Side-chain swaps in a minibinder for a D-Ala-D-Ala carboxypeptidase family protein

The target was a metallohydrolase of the D-Ala-D-Ala carboxypeptidase family from Pseudomonadota, possibly one domain of a larger protein. Its sequence was: MNLSDHFTLSELTRSDTAARYAIRNVPDAAGIDKLRNLCQRVLEPVRAHYGRAVVVNSGYRSPALNAKIPGSSNTSQHTLCEAVDFEVPGIANGTVAAWVRDNLDFDQLILEAYTPGDPSSGWVHVSWRAAGRRGRKGQGGVLTMQRRRDAAGKLRTVYLPGLVQA

The site spanned strands near the target's C-terminus, several loops and a stretch near its N-terminus. The 79-residue minibinder started as: HFVSEPIIDRLFDEIRAFQAATAGDPGGAEALSRKVFVVPLPGEDERWAARAAEQRRERRSNKLAAGRPEDHPVMRRFR

Backbone model:
């Protein structure tokens, strides 16, 4: 099933975890329409700008699938068909995130799991919803998530305002 | 992401409030850029390690499925 010119429902629902645990990961009709909207507002513009394939790491996660993902929030926008995690092969994740920040409307833009000094680390998380849009023009709706060691050497999750690549 | 939507929404609200409180102050944008929000969760290290390993498996699987350009869904449309 095609959601847009270049993206399929299979790509937006694919999960090795779902297959491994035999978990059904199929959105309802309203959810499919929301995934079409994500493809049109986010994935297709990114693909068109770079002229390259966009690799979708995660799109829709059913509540059952989301519960199997270690550390995932039960309130994730992925469970609402409102979020996509993606990369553009050959383009640094921070570069893609900066283009989205400057050119697209979104709810959340998060450069996730970024390791300073490694441009290919992490992925780009974008969400969209009609109400509560926080993005475009400045740092509204934009975060960088990193794993940092504290003074005791323990890894902590931290969020930084905006895109922080250093 | 690993934190709940209410926590993320609170972070964005704090950013908005800081921007409003420092509007017209050139030092405000710099001070905002230095903020670090720490979100400590019980079992976070174990959950992060498991999540990163799972994400790496799915990224590798997706790349193998798309590793031949002519087989990638986008590339097939250019034939």
């Amino acid at each position: 099933m095609n959601l847009s010119d270049h993206f399929t429902l299979s790509e937006l629902t694919r999960s090795d975890t779902a297959a491994r645990y035999a978990i059904r990961n199929v959105p309802d009709a309203a959810g499919i329409d929301k995934l079409r909207n994500l493809c049109q507002r986010v994935l297709e513009p990114v693909r068109a700008h770079y002229g390259r394939a966009v690799v979708v790491n995660s799109g829709y996660r059913s509540p059952a699938l989301n519960a199997k993902i270690p550390g995932s929030s039960n309130t994730s926008q992925h469970t609402l068909c409102e979020a996509v995690d993606f990369e553009v092969p050959g383009i640094a994740n921070g570069t893609v995130a900066a283009w989205v920040r400057d050119n697209l409307d979104f709810d959340q833009l998060i450069l996730e799991a970024y390791t300073p000094g490694d441009p290919s680390s992490g992925w780009v998380h974008v969400s969209w919803r009609a109400a509560g849009r926080r993005g475009r023009k400045g740092q509204g709706g934009v975060l960088t998530m990193q794993r940092r060691r504290d003074a005791a050497g323990k890894l902590r999750t931290v969020y930084l305002p905006g895109l922080v690549q250093a | 992401h690993f934190v709940s939507e209410p926590i993320i929404d609170r972070l964005f609200d704090e950013i908005r409030a800081f921007q409003a409180a420092t509007a017209g102050d050139p030092g405000g944008a710099e001070a905002l850029s230095r903020k670090v929000f720490v979100v400590p969760l019980p079992g976070e290290d174990e959950r992060w390690a498991a999540r990163a390993a799972e994400q790496r498996r799915e990224r590798r699987s997706n790349k193998l499925a798309a590793g031949r350009p002519e087989d990638h869904p986008v590339m097939r449309r250019f034939r």

All structures and binding effects described here were computed, and none was measured experimentally. Each trial was compared with the baseline, meaning the best design up to that point.

In the first trial, with glutamine in place of Glu58, predicted binding improved. The glutamate, in the binder's third helix, had only grazed target Ser15, Asp16 and Thr17. Glutamine hydrogen-bonded to the backbone of target Asp16 and rested against Asn57. A neutral amide plausibly suited the neighborhood of an aspartate better than another negative charge did. The swap was kept.

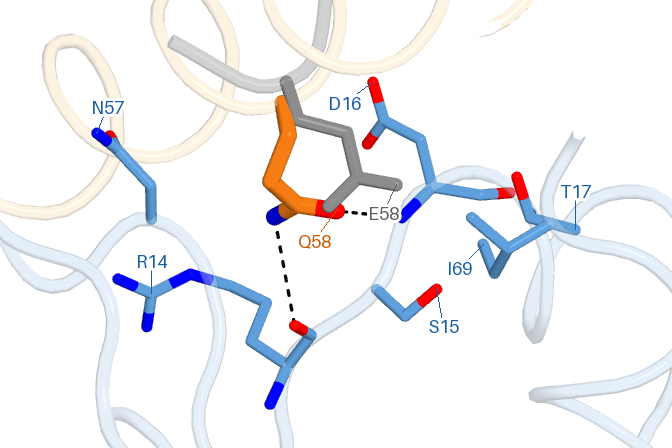
Glutamine (orange) in place of Glu58 (gray), with target residues including Asp16 and Asn57 in blue. These views use one predicted model apiece and draw its polar contacts as dashes; the discussion ignores those that don't recur across predictions.

The next trial put glutamate in place of Val36 and arginine in place of Asn62. Relative to the baseline, modelled affinity was lowered. Binder loop residue Glu36 gained a salt bridge to target Arg148. In the third helix, however, Asn62 had hydrogen-bonded to target Arg14 and the Val56 backbone, whereas arginine found no lasting partner. That loss may have outweighed the gain, and both swaps were dropped.

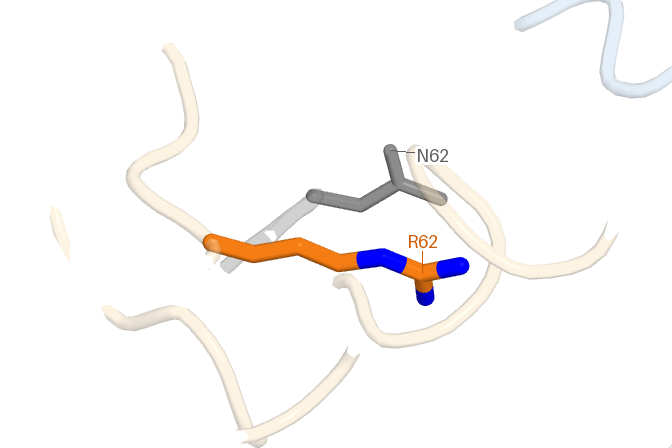
Arginine in place of Asn62, with the old binder superimposed on the new pose.

Introduced together, aspartate in place of Phe2 and histidine in place of Val39 impaired predicted binding. Both lay in binder loops. Position 2 shifted from target Gly71 to Ser72, while position 39 kept its contacts with target Thr157 and Tyr159. Elsewhere, binder Glu44 lost its salt bridge to target Arg147. The contacts did not single out either swap, and neither was kept.

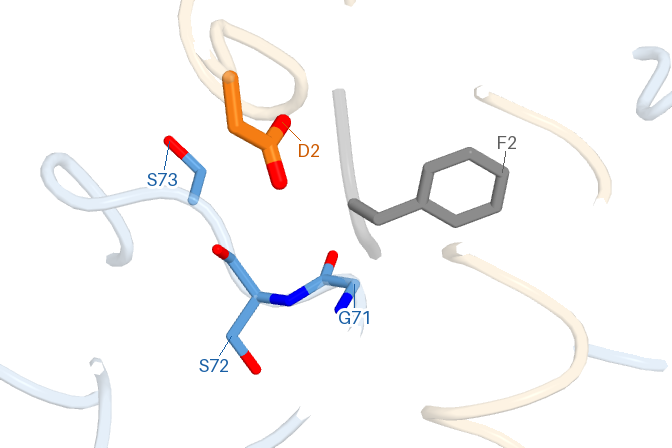
Aspartate in place of Phe2 near target Gly71, Ser72 and Ser73, with the old binder superimposed on the new pose.

The variant with glutamate in place of Arg59 and lysine in place of Arg77 was predicted to bind worse. Binder Arg59, in the third helix, had formed a salt bridge with target Glu87, so the swap set like charges together, a likely penalty. Lys77, in the binder's fourth helix, also lost the arginine's contacts with target Asp5 and His6. The baseline stood.

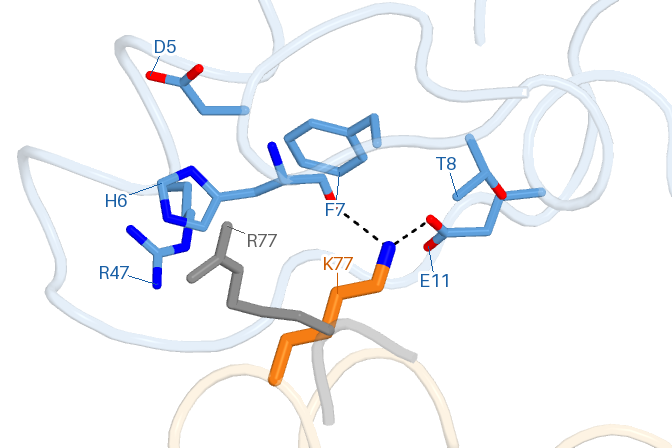
Lysine in place of Arg77, with target residues including Asp5 and His6.

I'd call phenylalanine in place of Lys63 a predicted winner for binding. The lysine, in the third helix, had made no stable contact, whereas the ring settled against target Val55, Glu87 and Pro89. Covering the nonpolar valine and proline probably supplied the benefit. This swap joined the baseline.

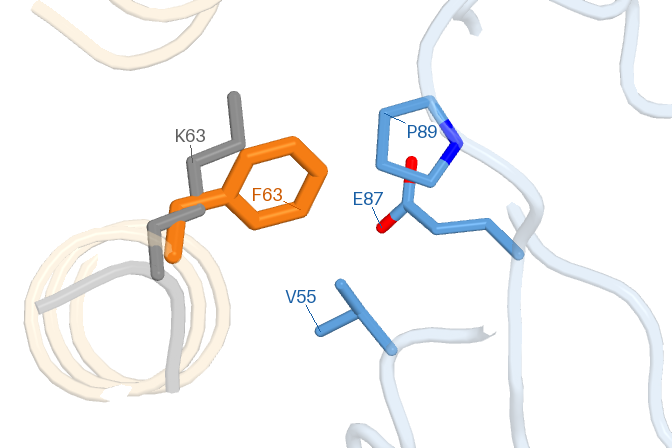
Phenylalanine in place of Lys63, with target Val55, Glu87 and Pro89.

With tyrosine in place of Arg59, binding was expected to be neither stronger nor weaker. The salt bridge to target Glu87 and a hydrogen bond to the Ser120 backbone gave way to packing against target Val55, Asn57 and Glu87. The ring apparently made up for the lost polar contacts. Arginine stayed.

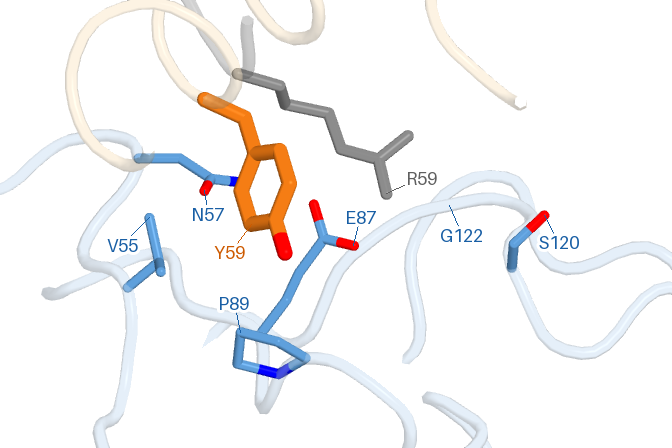
Tyrosine in place of Arg59, with target residues including Val55, Asn57 and Glu87.

With threonine in place of Gln58 and glutamine in place of Arg59, predicted binding deteriorated sharply. The shorter threonine lost the hydrogen bond to the target's Asp16 backbone, and binder Gln59 offered target Glu87 a hydrogen bond instead of a salt bridge. Weakening adjacent polar contacts together may explain the large drop, though their shares could not be separated. Both swaps were discarded.

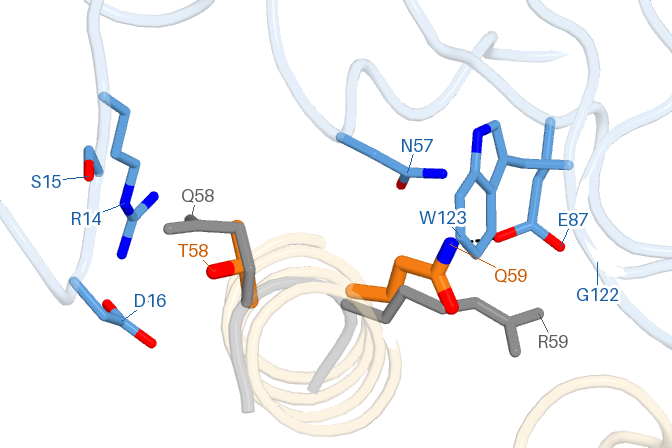
Threonine in place of Gln58 and glutamine in place of Arg59, near target Asp16, Asn57 and Glu87.

Next came glutamine in place of Phe37 and asparagine in place of Arg77. Computed affinity fell far below the baseline. Binder loop residue Phe37 had paired its backbone with target Tyr159 and laid its ring against Tyr159 and Pro161, but glutamine scarcely reached that strand. Binder Asn77 lost the arginine's salt bridge to target Asp118 and hydrogen bond to Ser120. Loosening the strand pairing plausibly mattered, although neither swap was isolated. Neither was retained.

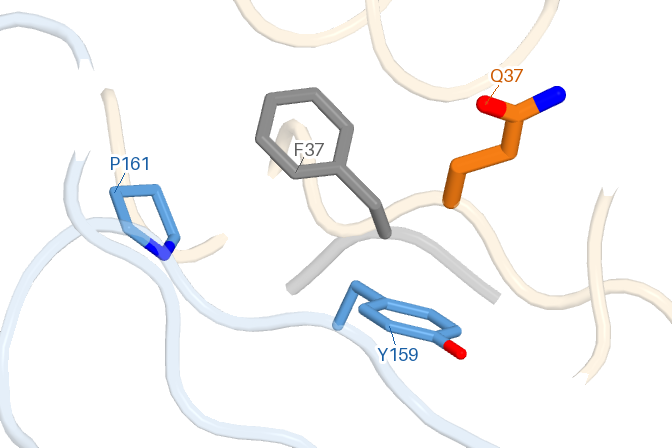
Glutamine in place of Phe37, with target Tyr159 and Pro161.

Introduced alone, leucine in place of Phe37 impaired modelled binding. Leucine preserved the backbone hydrogen bond and packing with target Tyr159 but no longer reached Pro161. This suggested that nonpolar character was not enough, and that the ring's breadth helped span both target residues. Phenylalanine remained.

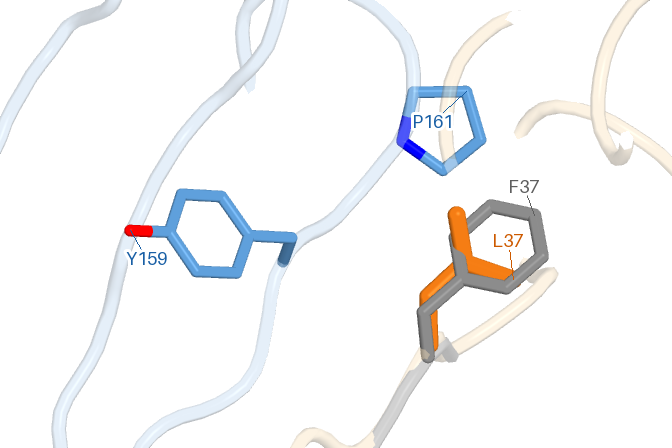
Leucine in place of Phe37, with target Tyr159 and Pro161.

The variant with tryptophan in place of Glu54 was predicted to bind about equally well. This third-helix position kept its hydrogen bond to target Thr17 and its packing against Ile69 and Pro70, while exchanging a salt bridge with target Arg20 for contact with Ser58. The trade seemed even, and the baseline was unchanged.

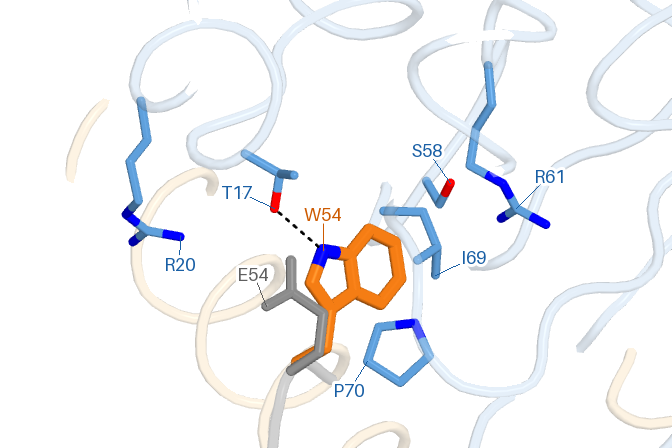
Tryptophan in place of Glu54, with target residues including Thr17, Arg20 and Ser58.

I'd call methionine in place of Ala52, together with phenylalanine in place of Arg68, a winner for predicted binding. Alanine had made no lasting contact from the third helix, whereas methionine reached target Ala113 and Trp123. In the following binder loop, Phe68 lay against target Ala53 and Pro89, which arginine had only brushed. Either or both may have helped by burying nonpolar surface, and both were carried forward.

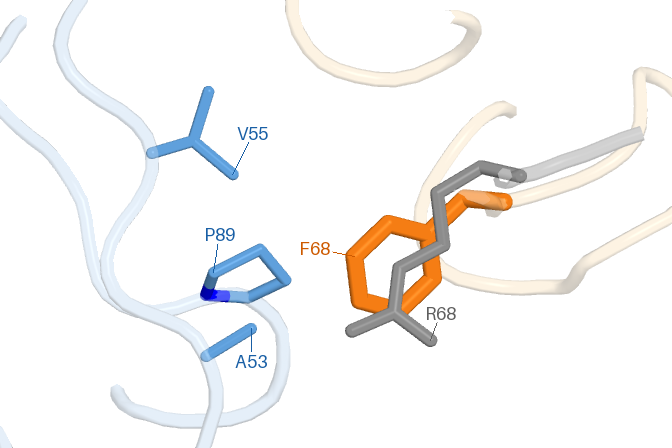
Phenylalanine in place of Arg68, with target Ala53, Val55 and Pro89.

The expected effect of glutamine in place of Glu5 and glutamate in place of Arg16 was stronger binding. Both sat in the binder's first helix. Gln5 kept the hydrogen bond to target Gln108 and added backbone pairing with Thr75, though a bond to the target's Gln77 backbone was lost. Binder Arg16 had merely skimmed target Arg133, while glutamate formed a salt bridge with Arg134. An acid plausibly suited this basic patch, but the credit belonged to the pair, which entered the baseline.

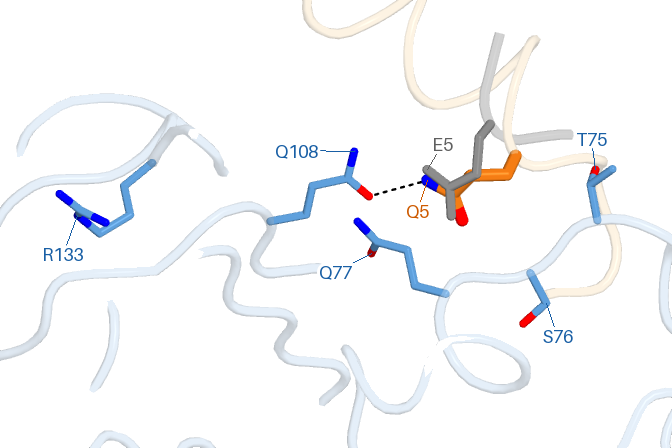
Glutamine in place of Glu5, with target residues including Thr75, Gln77 and Gln108.

With glutamine in place of His1 and tyrosine in place of Arg51, computed binding improved. The binder's first residue gave up target Glu112 and His125 for further contacts along the target loop from Ser72 to Ser76. In the third helix, Arg51 had lain against target Ile69 and Pro70, close to the positive Arg61. Tyrosine instead met target Gly71, Ser72 and Trp123. Relief of repulsion and a closer fit to the loop could each have contributed. Both swaps were kept.

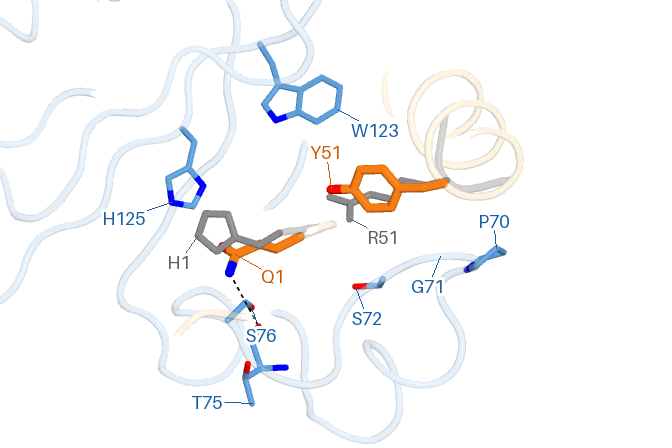
Glutamine in place of His1 and tyrosine in place of Arg51, near target Gly71, Ser72, Thr75 and Trp123.

The following trial put tryptophan in place of Tyr51. Predicted affinity was neither raised nor lowered. The larger ring touched the same target residues, Gly71, Ser72 and Trp123, so its extra area apparently added little. Tyrosine stayed.

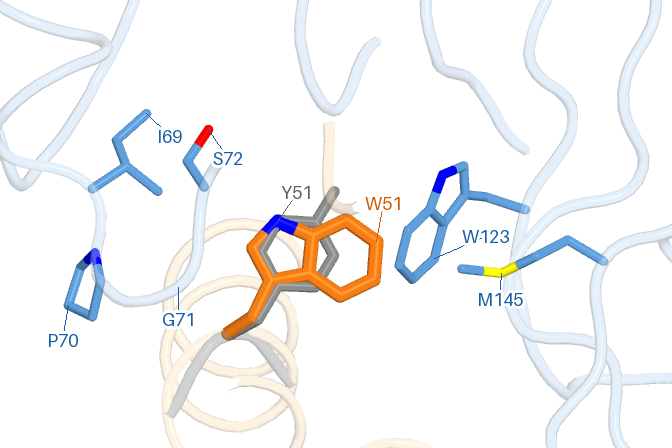
Tryptophan in place of Tyr51, with target residues including Gly71, Ser72 and Trp123.

Introduced together, isoleucine in place of Leu11 and tyrosine in place of Trp48 had no appreciable effect on modelled binding. In the first helix, Ile11 kept contact with target Tyr159 and added Leu143. In the third, Tyr48 held target Arg147 but lost Ala113 and Met145. Gain and loss may have cancelled, and neither swap was adopted.

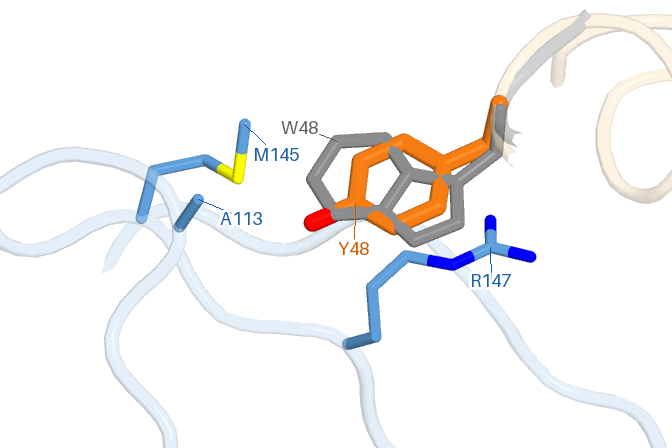
Tyrosine in place of Trp48, with target Ala113, Met145 and Arg147.

The variant with valine in place of Lys35 and leucine in place of Arg77 was expected to bind about as well as the baseline. Binder loop position 35 still touched target Pro161, and position 77 still touched target Ser120. The arginine's salt bridge, by then with target Glu87, disappeared, while binder Glu54 gained one with target Arg20. Arg77 had changed partners between models, which also hinted that it was no fixed anchor. The baseline stood.

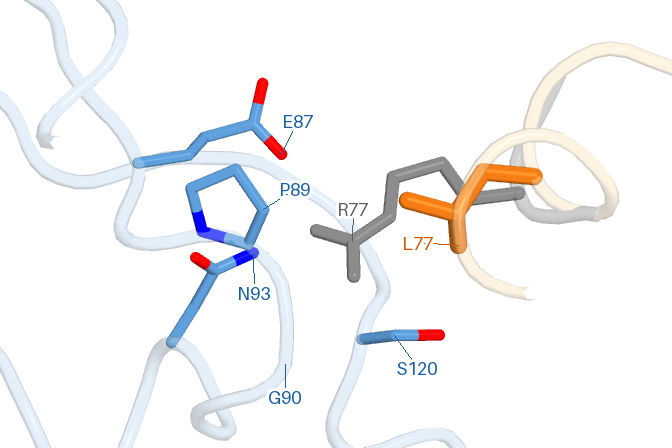
Leucine in place of Arg77, with target residues including Glu87 and Ser120.

I'd call glutamate in place of Tyr51, together with tyrosine in place of Phe63, a predicted loser for binding. Binder Tyr63 preserved the ring's packing and added a hydrogen bond to target Glu87. Binder Glu51, however, kept only target Gly71, losing Ser72 and Trp123, and the binder's N-terminus lost some hydrogen bonding to target Ser73. Position 51 seemed the likelier cause, though it was not isolated. Both swaps were dropped.

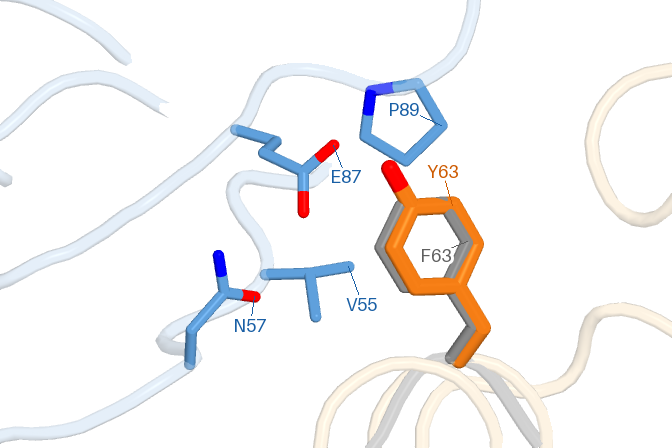
Tyrosine in place of Phe63, with target Val55, Asn57, Glu87 and Pro89.

The best design overall carried Gln1, Gln5, Glu16, Tyr51, Met52, Gln58, Phe63 and Phe68, and was predicted to bind far better than the start. Its sequence was: QFVSQPIIDRLFDEIEAFQAATAGDPGGAEALSRKVFVVPLPGEDERWAAYMAEQRRQRRSNFLAAGFPEDHPVMRRFR

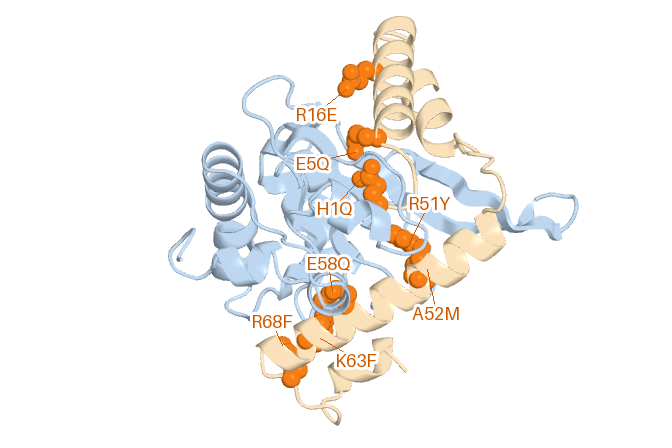
The final complex, with the target pale blue, the binder pale orange and side chains that differ from the start as orange spheres.

Along the target's C-terminal strand, the predictions favored backbone pairing from binder positions 37 and 39, with phenylalanine at 37 spanning target Tyr159 and Pro161. In the binder's third helix they favored glutamine at 58, arginine or tyrosine at 59, phenylalanine at 63, and tyrosine or tryptophan at 51. Support for binder Gln1, Gln5, Asn62, an acid at 16 and nonpolar bulk at 52 and 68 came only from paired swaps. Binder Phe12 and Glu44 also made extensive contacts but were never varied, while positions 11, 35, 48, 54 and 77 each tolerated a replacement.

The predictions disfavored shrinking binder Phe37 to leucine. With the uncertainty of paired swaps, they also argued against glutamine at 37, an acid at 51 or 59, arginine at 62, shortening 58 and 59 together, and combining aspartate at 2 with histidine at 39.